The binder covers a helical face of a Sel1 repeat family protein from Morganella. This face is rich in tyrosines, with acidic and basic side chains around them and a short loop at one edge. Sel1 repeats are pairs of helices that stack into a curved scaffold. The structures and the binding outcomes on this page are all computed; none has been measured.

Target, Sel1 repeat family protein: MHNRGLRMRYGDNDMNLKPAGILLMSLFMAPYAAAESGGLPPEVVQLQQQAQSGEAQAQYQLAVRYLRGDGVEKNEAQAVTWLEKSAAQHNADALYVLGSLYAHGNGVTEDKNKAVEFYDKAREQNHPGAQYMLGIMYLEGKYVAPNYKYARYLIGEACKGGADGACDAYSRLPPP
Starting binder, 75 residues: SAEELRKRFQEIFDSLSDEEFKNFIKYLDEKIRNGDLSSSRRLLFMRSGDAGHHTPEELAEMLDVFIEFLEEQEQ

Modelled complex:
């Protein structure tokens, strides 16, 4: 049985767990883990720093963590705050998610006009999910007056962009 | 009259091929990007059918934009 963490060459060592080494690591890590982060995982702390520095993708990713409760306590209102900052920078994923939040009233008061507006802004950037969601809305007349010609266009573009289910839905549409 | 105008617009709009319609959507997006059309005005073109209660002023604007598009497509 070898427990040197250690065959570590260090007939003396590396970080094989000598009492002084354990103590120093504990002192070095304790303020970082206990007091400063509030218990947040390091990857979330990094996202927070990147989001606070204005990085649109990090703002979007941090918002998704708040929506899921992934490494942070679930908080839809906080997610909306970060999504709005990311969307103000034209992040298409953030625009798409805001559209969904307004469609269902998650962290915001439900607002079908804002849902359509945010989905349309994401669609302008060829976001396949937004194209598909708008396409279904115009096909079914949900939140908008039905428009088959626009629905067919949107679902076709979503299929080209790889949205799940869009190509199957497109193939089932009547021809023009 | 406004109803005759709406009916005529809808007939022309529905007659666009898939390619012409795609080009029309790109045209509208470009005008919005250039500030020549507000984003709220694009939605007027996507209201249709029984929900198409456009005011005469809205119809006139829609026709102006659509005629400009058709003229650019003619060459």
């Amino acid at each position: 049985m070898h427990n040197r963490g250690l065959r570590m060459r260090y007939g003396d060592n590396d970080m094989n767990l000598k009492p002084a080494g354990i103590l120093l690591m504990s002192l070095f890590m304790a303020p970082y883990a206990a007091a400063e982060s509030g218990g947040l995982p390091p990857e979330v702390v990094q996202l927070q720093q990147q989001a606070q520095s204005g990085e649109a993708q990090a703002q979007y990713q941090l918002a998704v963590r708040y929506l899921r409760g992934d490494g942070v306590e679930k908080n839809e209102a906080q997610a909306v705050t970060w999504l709005e900052k990311s969307a103000a920078q034209h992040n298409a994923d953030a625009l798409y998610v805001l559209g969904s939040l307004y469609a269902h009233g998650n962290g915001v008061t439900e607002d079908k006009n804002k849902a359509v507006e945010f989905y349309d802004k994401a669609r302008e950037q060829n976001h396949p999910g937004a194209q598909y969601m708008l396409g279904i809305m115009y096909l079914e007349g949900k939140y908008v007056a039905p428009n088959y010609k626009y629905a067919r266009y949107l679902i076709g573009e979503a299929c080209k962009g790889g949205a799940d289910g869009a190509c199957d839905a497109y193939s089932r549409l009547p021809p023009p | 009259s406004a109803e005759e105008l709406r009916k005529r617009f809808q007939e022309i709009f529905d007659s666009l091929s898939d390619e012409e319609f795609k080009n029309f959507i790109k045209y509208l997006d470009e005008k919005i990007r250039n500030g020549d059309l507000s984003s709220s005005r694009r939605l007027l073109f996507m209201r249709s059918g029984d929900a198409g209660h456009h005011t005469p002023e809205e119809l006139a604007e829609m026709l102006d934009v659509f005629i400009e598009f058709l003229e650019e497509q003619e060459q």

The starting design works mainly through its helices 2 and 3. On helix 2, F21 and I25 lie against the target's Y150 and Y153, and F21 also reaches the target's K149. K22 touches the target's Y153 but sits near K160, another positive charge. D18 and D29 form salt bridges with the target's R152 and R123. On helix 3, R42 pairs with the target's D120, while M46 rests against Y138 and Y150 and its backbone hydrogen-bonds to N147. In the loops, L16 makes a backbone hydrogen bond to the target's K149, and the S48 side chain bonds to the backbone of P146.

## Design 1: K22A + H54F

The K22A + H54F variant is predicted to bind the target better. On helix 2, K22 lies against the target's Y153 with its charge close to K160. A22 keeps the tyrosine contact and removes the like charge, which may be what helps. Loop residue 54 has no steady target contact before or after, although L43 now touches the target's D120. Both mutations enter the working design.

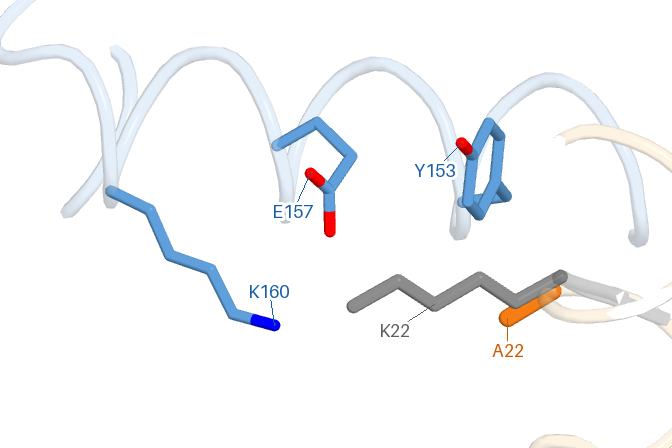
Close-up of K22A, with the old side chain gray, the new one orange and the target's Y153, E157 and K160 blue. Each close-up shows one of several predicted models, with close polar atoms joined by dashes; the description keeps to bonds found in a majority of the models.

## Design 2: L16E + M46Y

Now, when it comes to L16E + M46Y, predicted binding to the target gets far worse. In the working design, L16 offers a backbone hydrogen bond to the target's K149, and M46 on helix 3 lies against Y138 and Y150. The model finds no reliable placement for the variant, so its new contacts can't be read. A negative charge near K149 should not be a problem in itself, and the old contacts don't explain the size of the drop. The working design stays as it is.

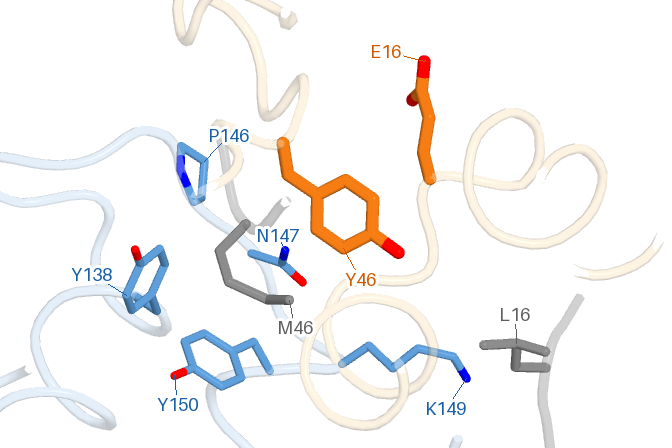
Close-up of L16E and M46Y, laid onto the earlier design's pose, with the target's Y138, P146, N147, K149 and Y150.

## Design 3: D29S + R33L + R42V + L43R

In the D29S + R33L + R42V + L43R variant, the predicted interaction with the target is greatly weakened. D29 on helix 2 forms a salt bridge with the target's R123, and R42 on helix 3 pairs with the target's D120 and E124. Serine and valine carry no charge, so losing these pairs is a likely part of the cost. L43 touches D120, while R33 has no steady contact. The prediction doesn't settle on a pose, and the four mutations can't be separated. None is kept.

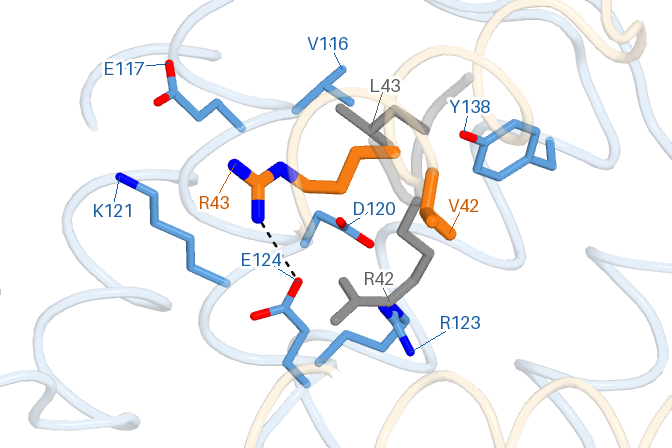
Close-up of R42V and L43R, with the target's V116, E117, D120, K121, R123, E124 and Y138.

## Design 4: S39K + L43K + M46F + E74Q

The S39K + L43K + M46F + E74Q variant shows improved predicted binding to the target. On helix 3, S39 only grazes the target's E124, whereas K39 forms a salt bridge with it, a plausible source of the gain. K43 loses the contact with D120. F46 keeps its place against Y150 and its backbone bond to N147, but leaves Y138. R42 gives up its salt bridges to D120 and E124 and hydrogen-bonds to the target's Y150 instead, and D14 gains a backbone bond to K149. Residue 74, on helix 4, makes no steady contact. All four mutations carry forward, with the credit shared.

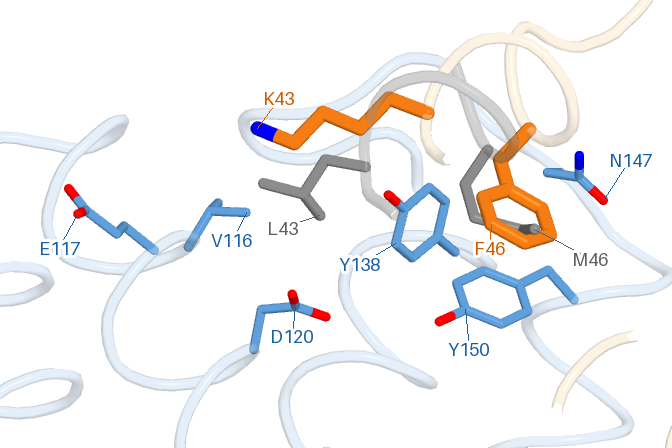
Close-up of L43K and M46F, with the target's V116, E117, D120, Y138, N147 and Y150.

## Design 5: L16Y + F21Y + R42E + F45S

Carrying L16Y + F21Y + R42E + F45S, the binder is predicted to bind far worse than the working design. F21 on helix 2 lies across the target's K149, Y150 and Y153. On helix 3, R42 hydrogen-bonds to Y150, and F45 has slight contact with N147. R42E reverses a charge in a region that also holds the target's D120 and E124, so repulsion may contribute. No dependable pose emerges, and the mutations aren't tested singly. The working design is unchanged.

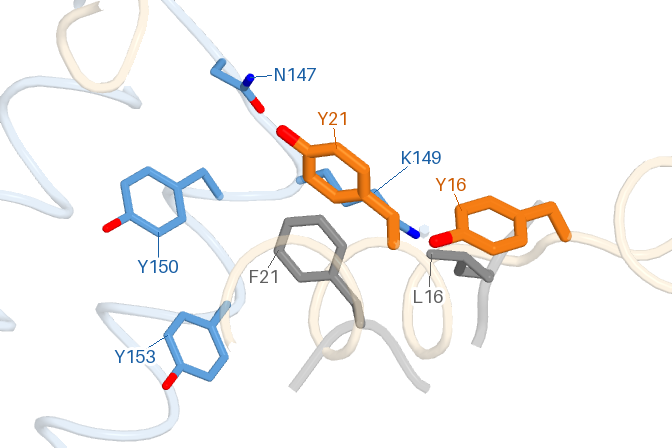
Close-up of L16Y and F21Y, laid onto the earlier design's pose, with the target's N147, K149, Y150 and Y153.

## Design 6: F21Y + D29L + K39E + F45M

F21Y + D29L + K39E + F45M / the target: strongly unfavorable, by prediction. Two salt bridges are at stake: D29 with the target's R123, and K39 with the target's E124. Leucine can't replace the first, and K39E sets a negative charge facing another, which probably hurts. F21Y also alters the ring that lies against K149, Y150 and Y153. The variant's placement is too uncertain to show which change matters most. All four are dropped.

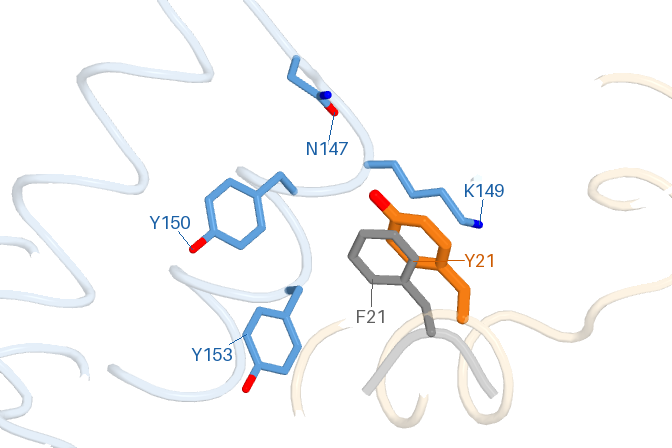
Close-up of F21Y, laid onto the earlier design's pose, with the target's N147, K149, Y150 and Y153.

## Design 7: E20Q + F46N + G49M + H53K

The E20Q + F46N + G49M + H53K variant is predicted to bind the target far better. On helix 3, F46 lies against the target's Y150 and bonds through its backbone to N147. N46 keeps both contacts, touches Y138 as well and adds a hydrogen bond to Y150. A small polar side chain may suit this spot because it can bond to the tyrosine as well as touch it. Elsewhere, K26 forms a salt bridge with the target's E157, though close to K160, and D14 loses its backbone bond to K149. Residues 20, 49 and 53 have no steady contact. All four mutations are adopted together, so F46N can't claim the whole gain.

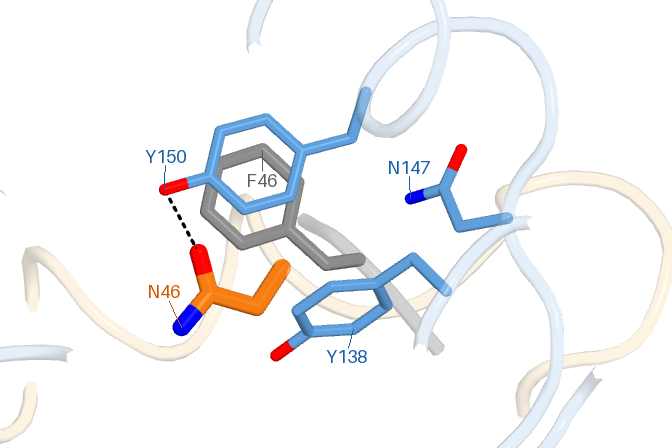
Close-up of F46N, with the target's Y138, N147 and Y150.

## Design 8: L16H + A22V + R42K + R47I

Now, when it comes to L16H + A22V + R42K + R47I, predicted binding to the target gets far worse. L16 and R47 sit in loops and hold the target's K149 and N147 through their backbones. A22 touches Y153, and R42 hydrogen-bonds to Y150. R42K keeps the positive charge, so loss of charge there can't be the reason. With no trustworthy pose, the contacts leave the cause open. The working design stands.

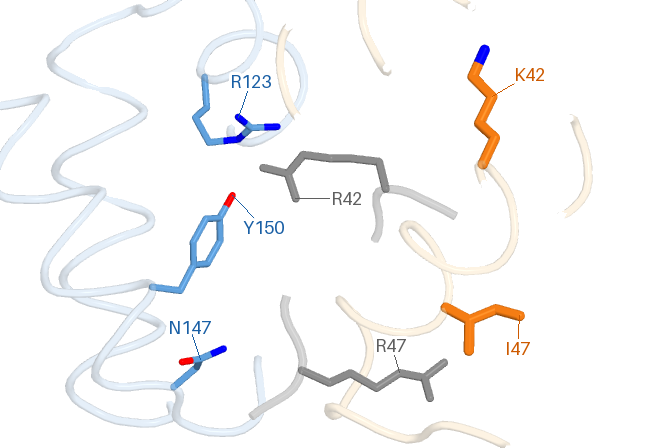
Close-up of R42K and R47I, laid onto the earlier design's pose, with the target's R123, N147 and Y150.

## Design 9: L16Y + K39I + R42G + R47D

In the L16Y + K39I + R42G + R47D variant, the predicted interaction with the target is greatly weakened. This time a pose can be read, but it has shifted. Y16 keeps the backbone bond to the target's K149. I39 has no steady contact where K39 paired with E124, and G42 has only slight contact with D120 and Y138, without the bond to Y150. D47 now touches A145 instead of bonding to N147. The K26 salt bridge with E157 is gone too, and N46 leaves Y138. F45 gains contact with Y150, and R41 comes near R123, a like charge. The lost polar and charged contacts probably outweigh the gain. Nothing is carried forward.

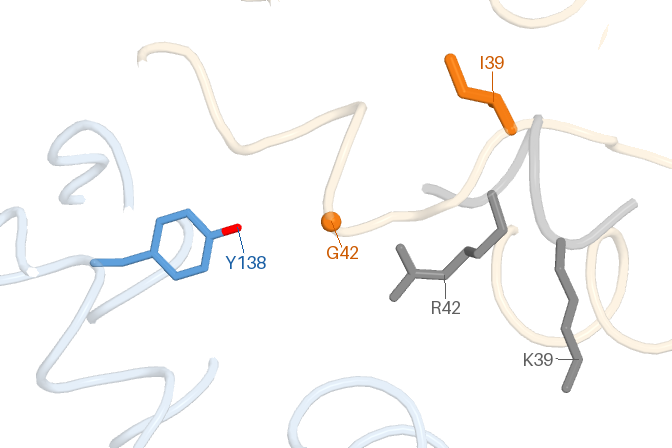
Close-up of K39I and R42G, with the old binder laid onto the new pose and the target's Y138 drawn.

## Design 10: I25P + I32Y + K43N + R47S

The I25P + I32Y + K43N + R47S variant shows much reduced predicted binding to the target. I25 lies against the target's Y150 and Y153 from within helix 2. Proline tends to disrupt helices, so I25P may disturb more than its own contact. R47 bonds to N147 through its backbone, K43 has only marginal contact with D120, and I32 has none that is steady. The model can't place this variant reliably, and the working design remains.

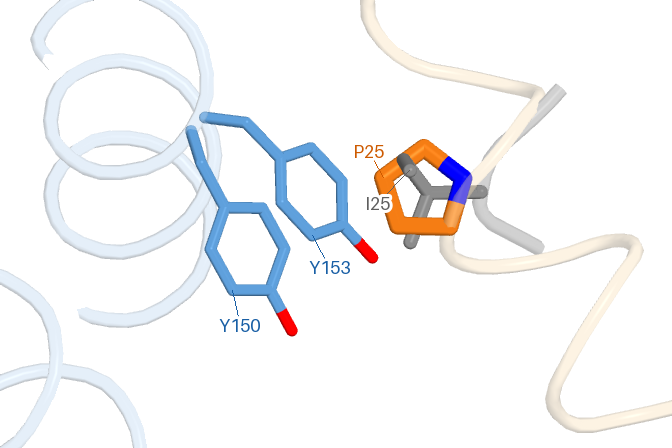
Close-up of I25P, laid onto the earlier design's pose, with the target's Y150 and Y153.

## Design 11: F13Y + A22K + K39P + S48A

Carrying F13Y + A22K + K39P + S48A, the binder is predicted to bind far worse than the working design. K39P removes the charge that pairs with the target's E124 and puts a proline in helix 3, a likely source of trouble. A22K brings back the lysine of the starting design, near K160. F13 on helix 1 has minor contact with K149, and S48 touches N147 from its loop. The new pose is unclear, so the blame stays shared. All four are rejected.

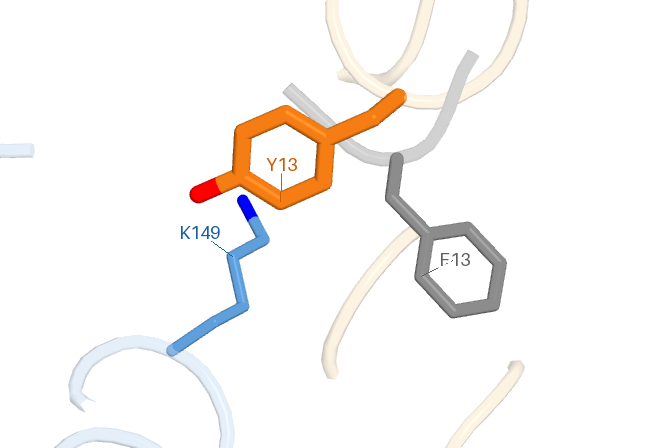
Close-up of F13Y, laid onto the earlier design's pose, with the target's K149.

## Design 12: F21V + A22V + R42M + S48D

F21V + A22V + R42M + S48D / the target: strongly unfavorable, by prediction. F21 spreads over the target's K149, Y150 and Y153. Valine is smaller and has no aromatic ring, so it probably covers less of that surface. A22 touches Y153, R42 hydrogen-bonds to Y150, and S48 touches N147; all three change too. The prediction is unsure of the pose and can't rank their effects. The working design holds.

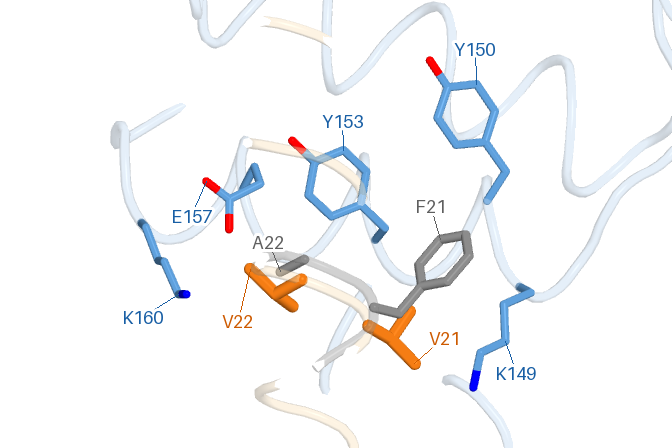
Close-up of F21V and A22V, laid onto the earlier design's pose, with the target's K149, Y150, Y153, E157 and K160.

## Design 13: D14G + D18E + K26L + K39Q

The D14G + D18E + K26L + K39Q variant is predicted to bind the target far worse. K26 and K39 each form a salt bridge with a target acid, E157 and E124 respectively. Leucine and glutamine are uncharged, so both attractions are likely lost. D18 pairs with R152 and hydrogen-bonds to Y170. D18E keeps the charge on a longer side chain, but its effect can't be isolated. D14 has little contact with K149. No firm pose results, and none of the mutations is kept.

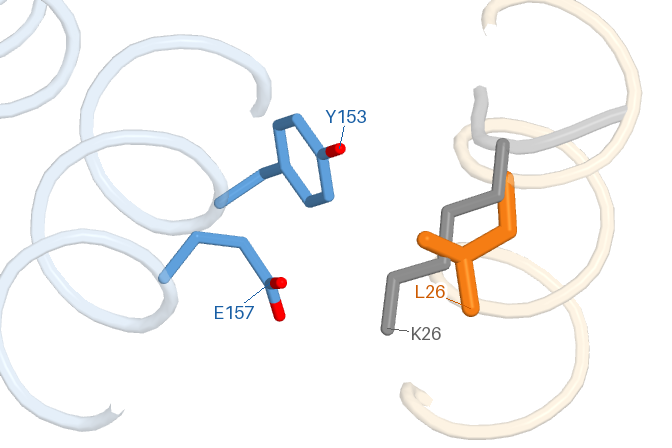
Close-up of K26L, laid onto the earlier design's pose, with the target's Y153 and E157.

## Design 14: Y27F + R47M

Now, when it comes to Y27F + R47M, predicted binding to the target gets far worse. Yet the local contacts look the same: residue 27 on helix 2 has no steady contact in either version, and M47 keeps the backbone bond to the target's N147. The visible loss is elsewhere, in the K26 salt bridge with E157. That may contribute, but the contacts don't fully explain so large a drop. The working design is unchanged.

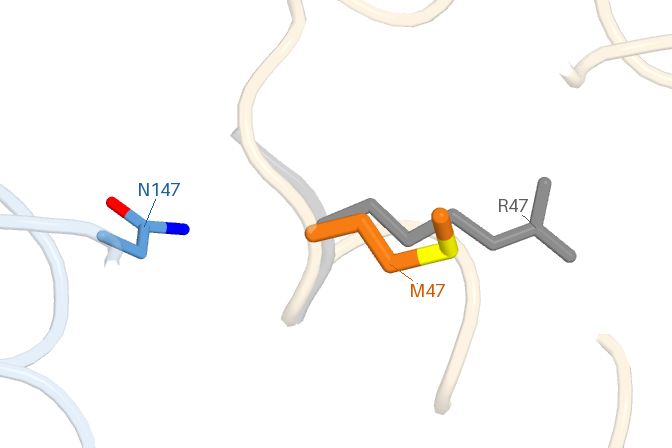
Close-up of R47M, with the target's N147.

## Design 15: D18S + K26M + I32V + F45W

In the D18S + K26M + I32V + F45W variant, the predicted interaction with the target is greatly weakened. D18 forms a salt bridge with the target's R152 and a hydrogen bond to Y170, while K26 pairs with E157. Serine and methionine carry no charge, so losing both salt bridges is the likeliest reason. F45 has faint contact with N147, and I32 has no steady one. The variant's pose is unresolved, and the mutations are not kept.

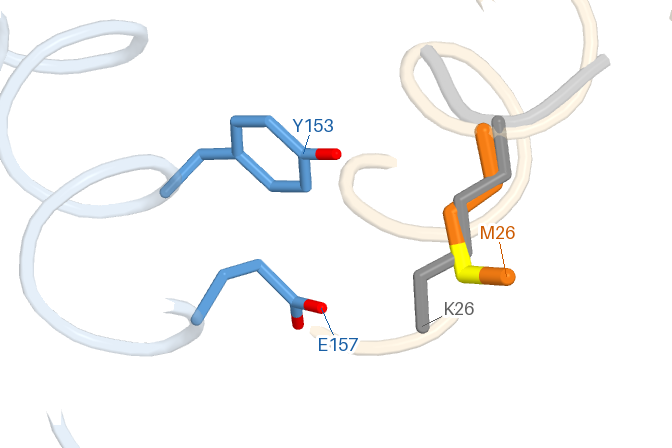
Close-up of K26M, laid onto the earlier design's pose, with the target's Y153 and E157.

## The design that stands

The best design overall is the one reached with E20Q + F46N + G49M + H53K, built on the mutations kept from designs 1 and 4. It is predicted to bind far better than the starting design.

Final binder: SAEELRKRFQEIFDSLSDEQFANFIKYLDEKIRNGDLSKSRRKLFNRSMDAGKFTPEELAEMLDVFIEFLEEQQQ

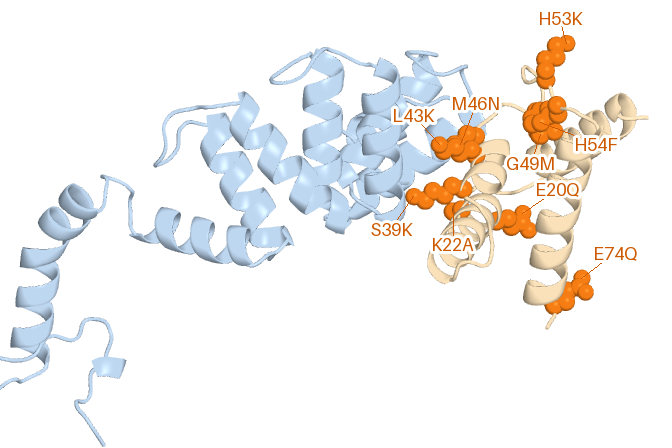
The whole final complex, with the target pale blue, the binder pale orange and the side chains that differ from the start shown as orange spheres.

## What this target wants from a binder

The predictions favor a greasy strip on helix 2, flanked by charges that match the target's. F21 and I25 cover the target's Y150 and Y153. Every design that changes either one fares far worse, though always with other mutations alongside. At position 22, small alanine fits beside Y153 and avoids crowding K160.

Around that strip, the predictions favor acids at 18 and 29, facing the target's R152 and R123, and lysines at 26 and 39, facing E157 and E124. Removing or reversing these charges always coincides with a large predicted loss, but never in isolation.

On helix 3, asparagine at 46 serves both Y138 and Y150, and arginine at 42 bonds to Y150. Every replacement tried at 42, even lysine, belongs to a much weaker design. At the loops, L16 and R47 hold the target through their backbones, so the shape of the chain probably matters there. Still, Y16 and M47 keep those bonds in designs that do far worse, so the bonds alone are not enough.

What to avoid, then, is proline within the contact helices, uncharged or reversed side chains at the salt bridges, and a smaller side chain in place of F21.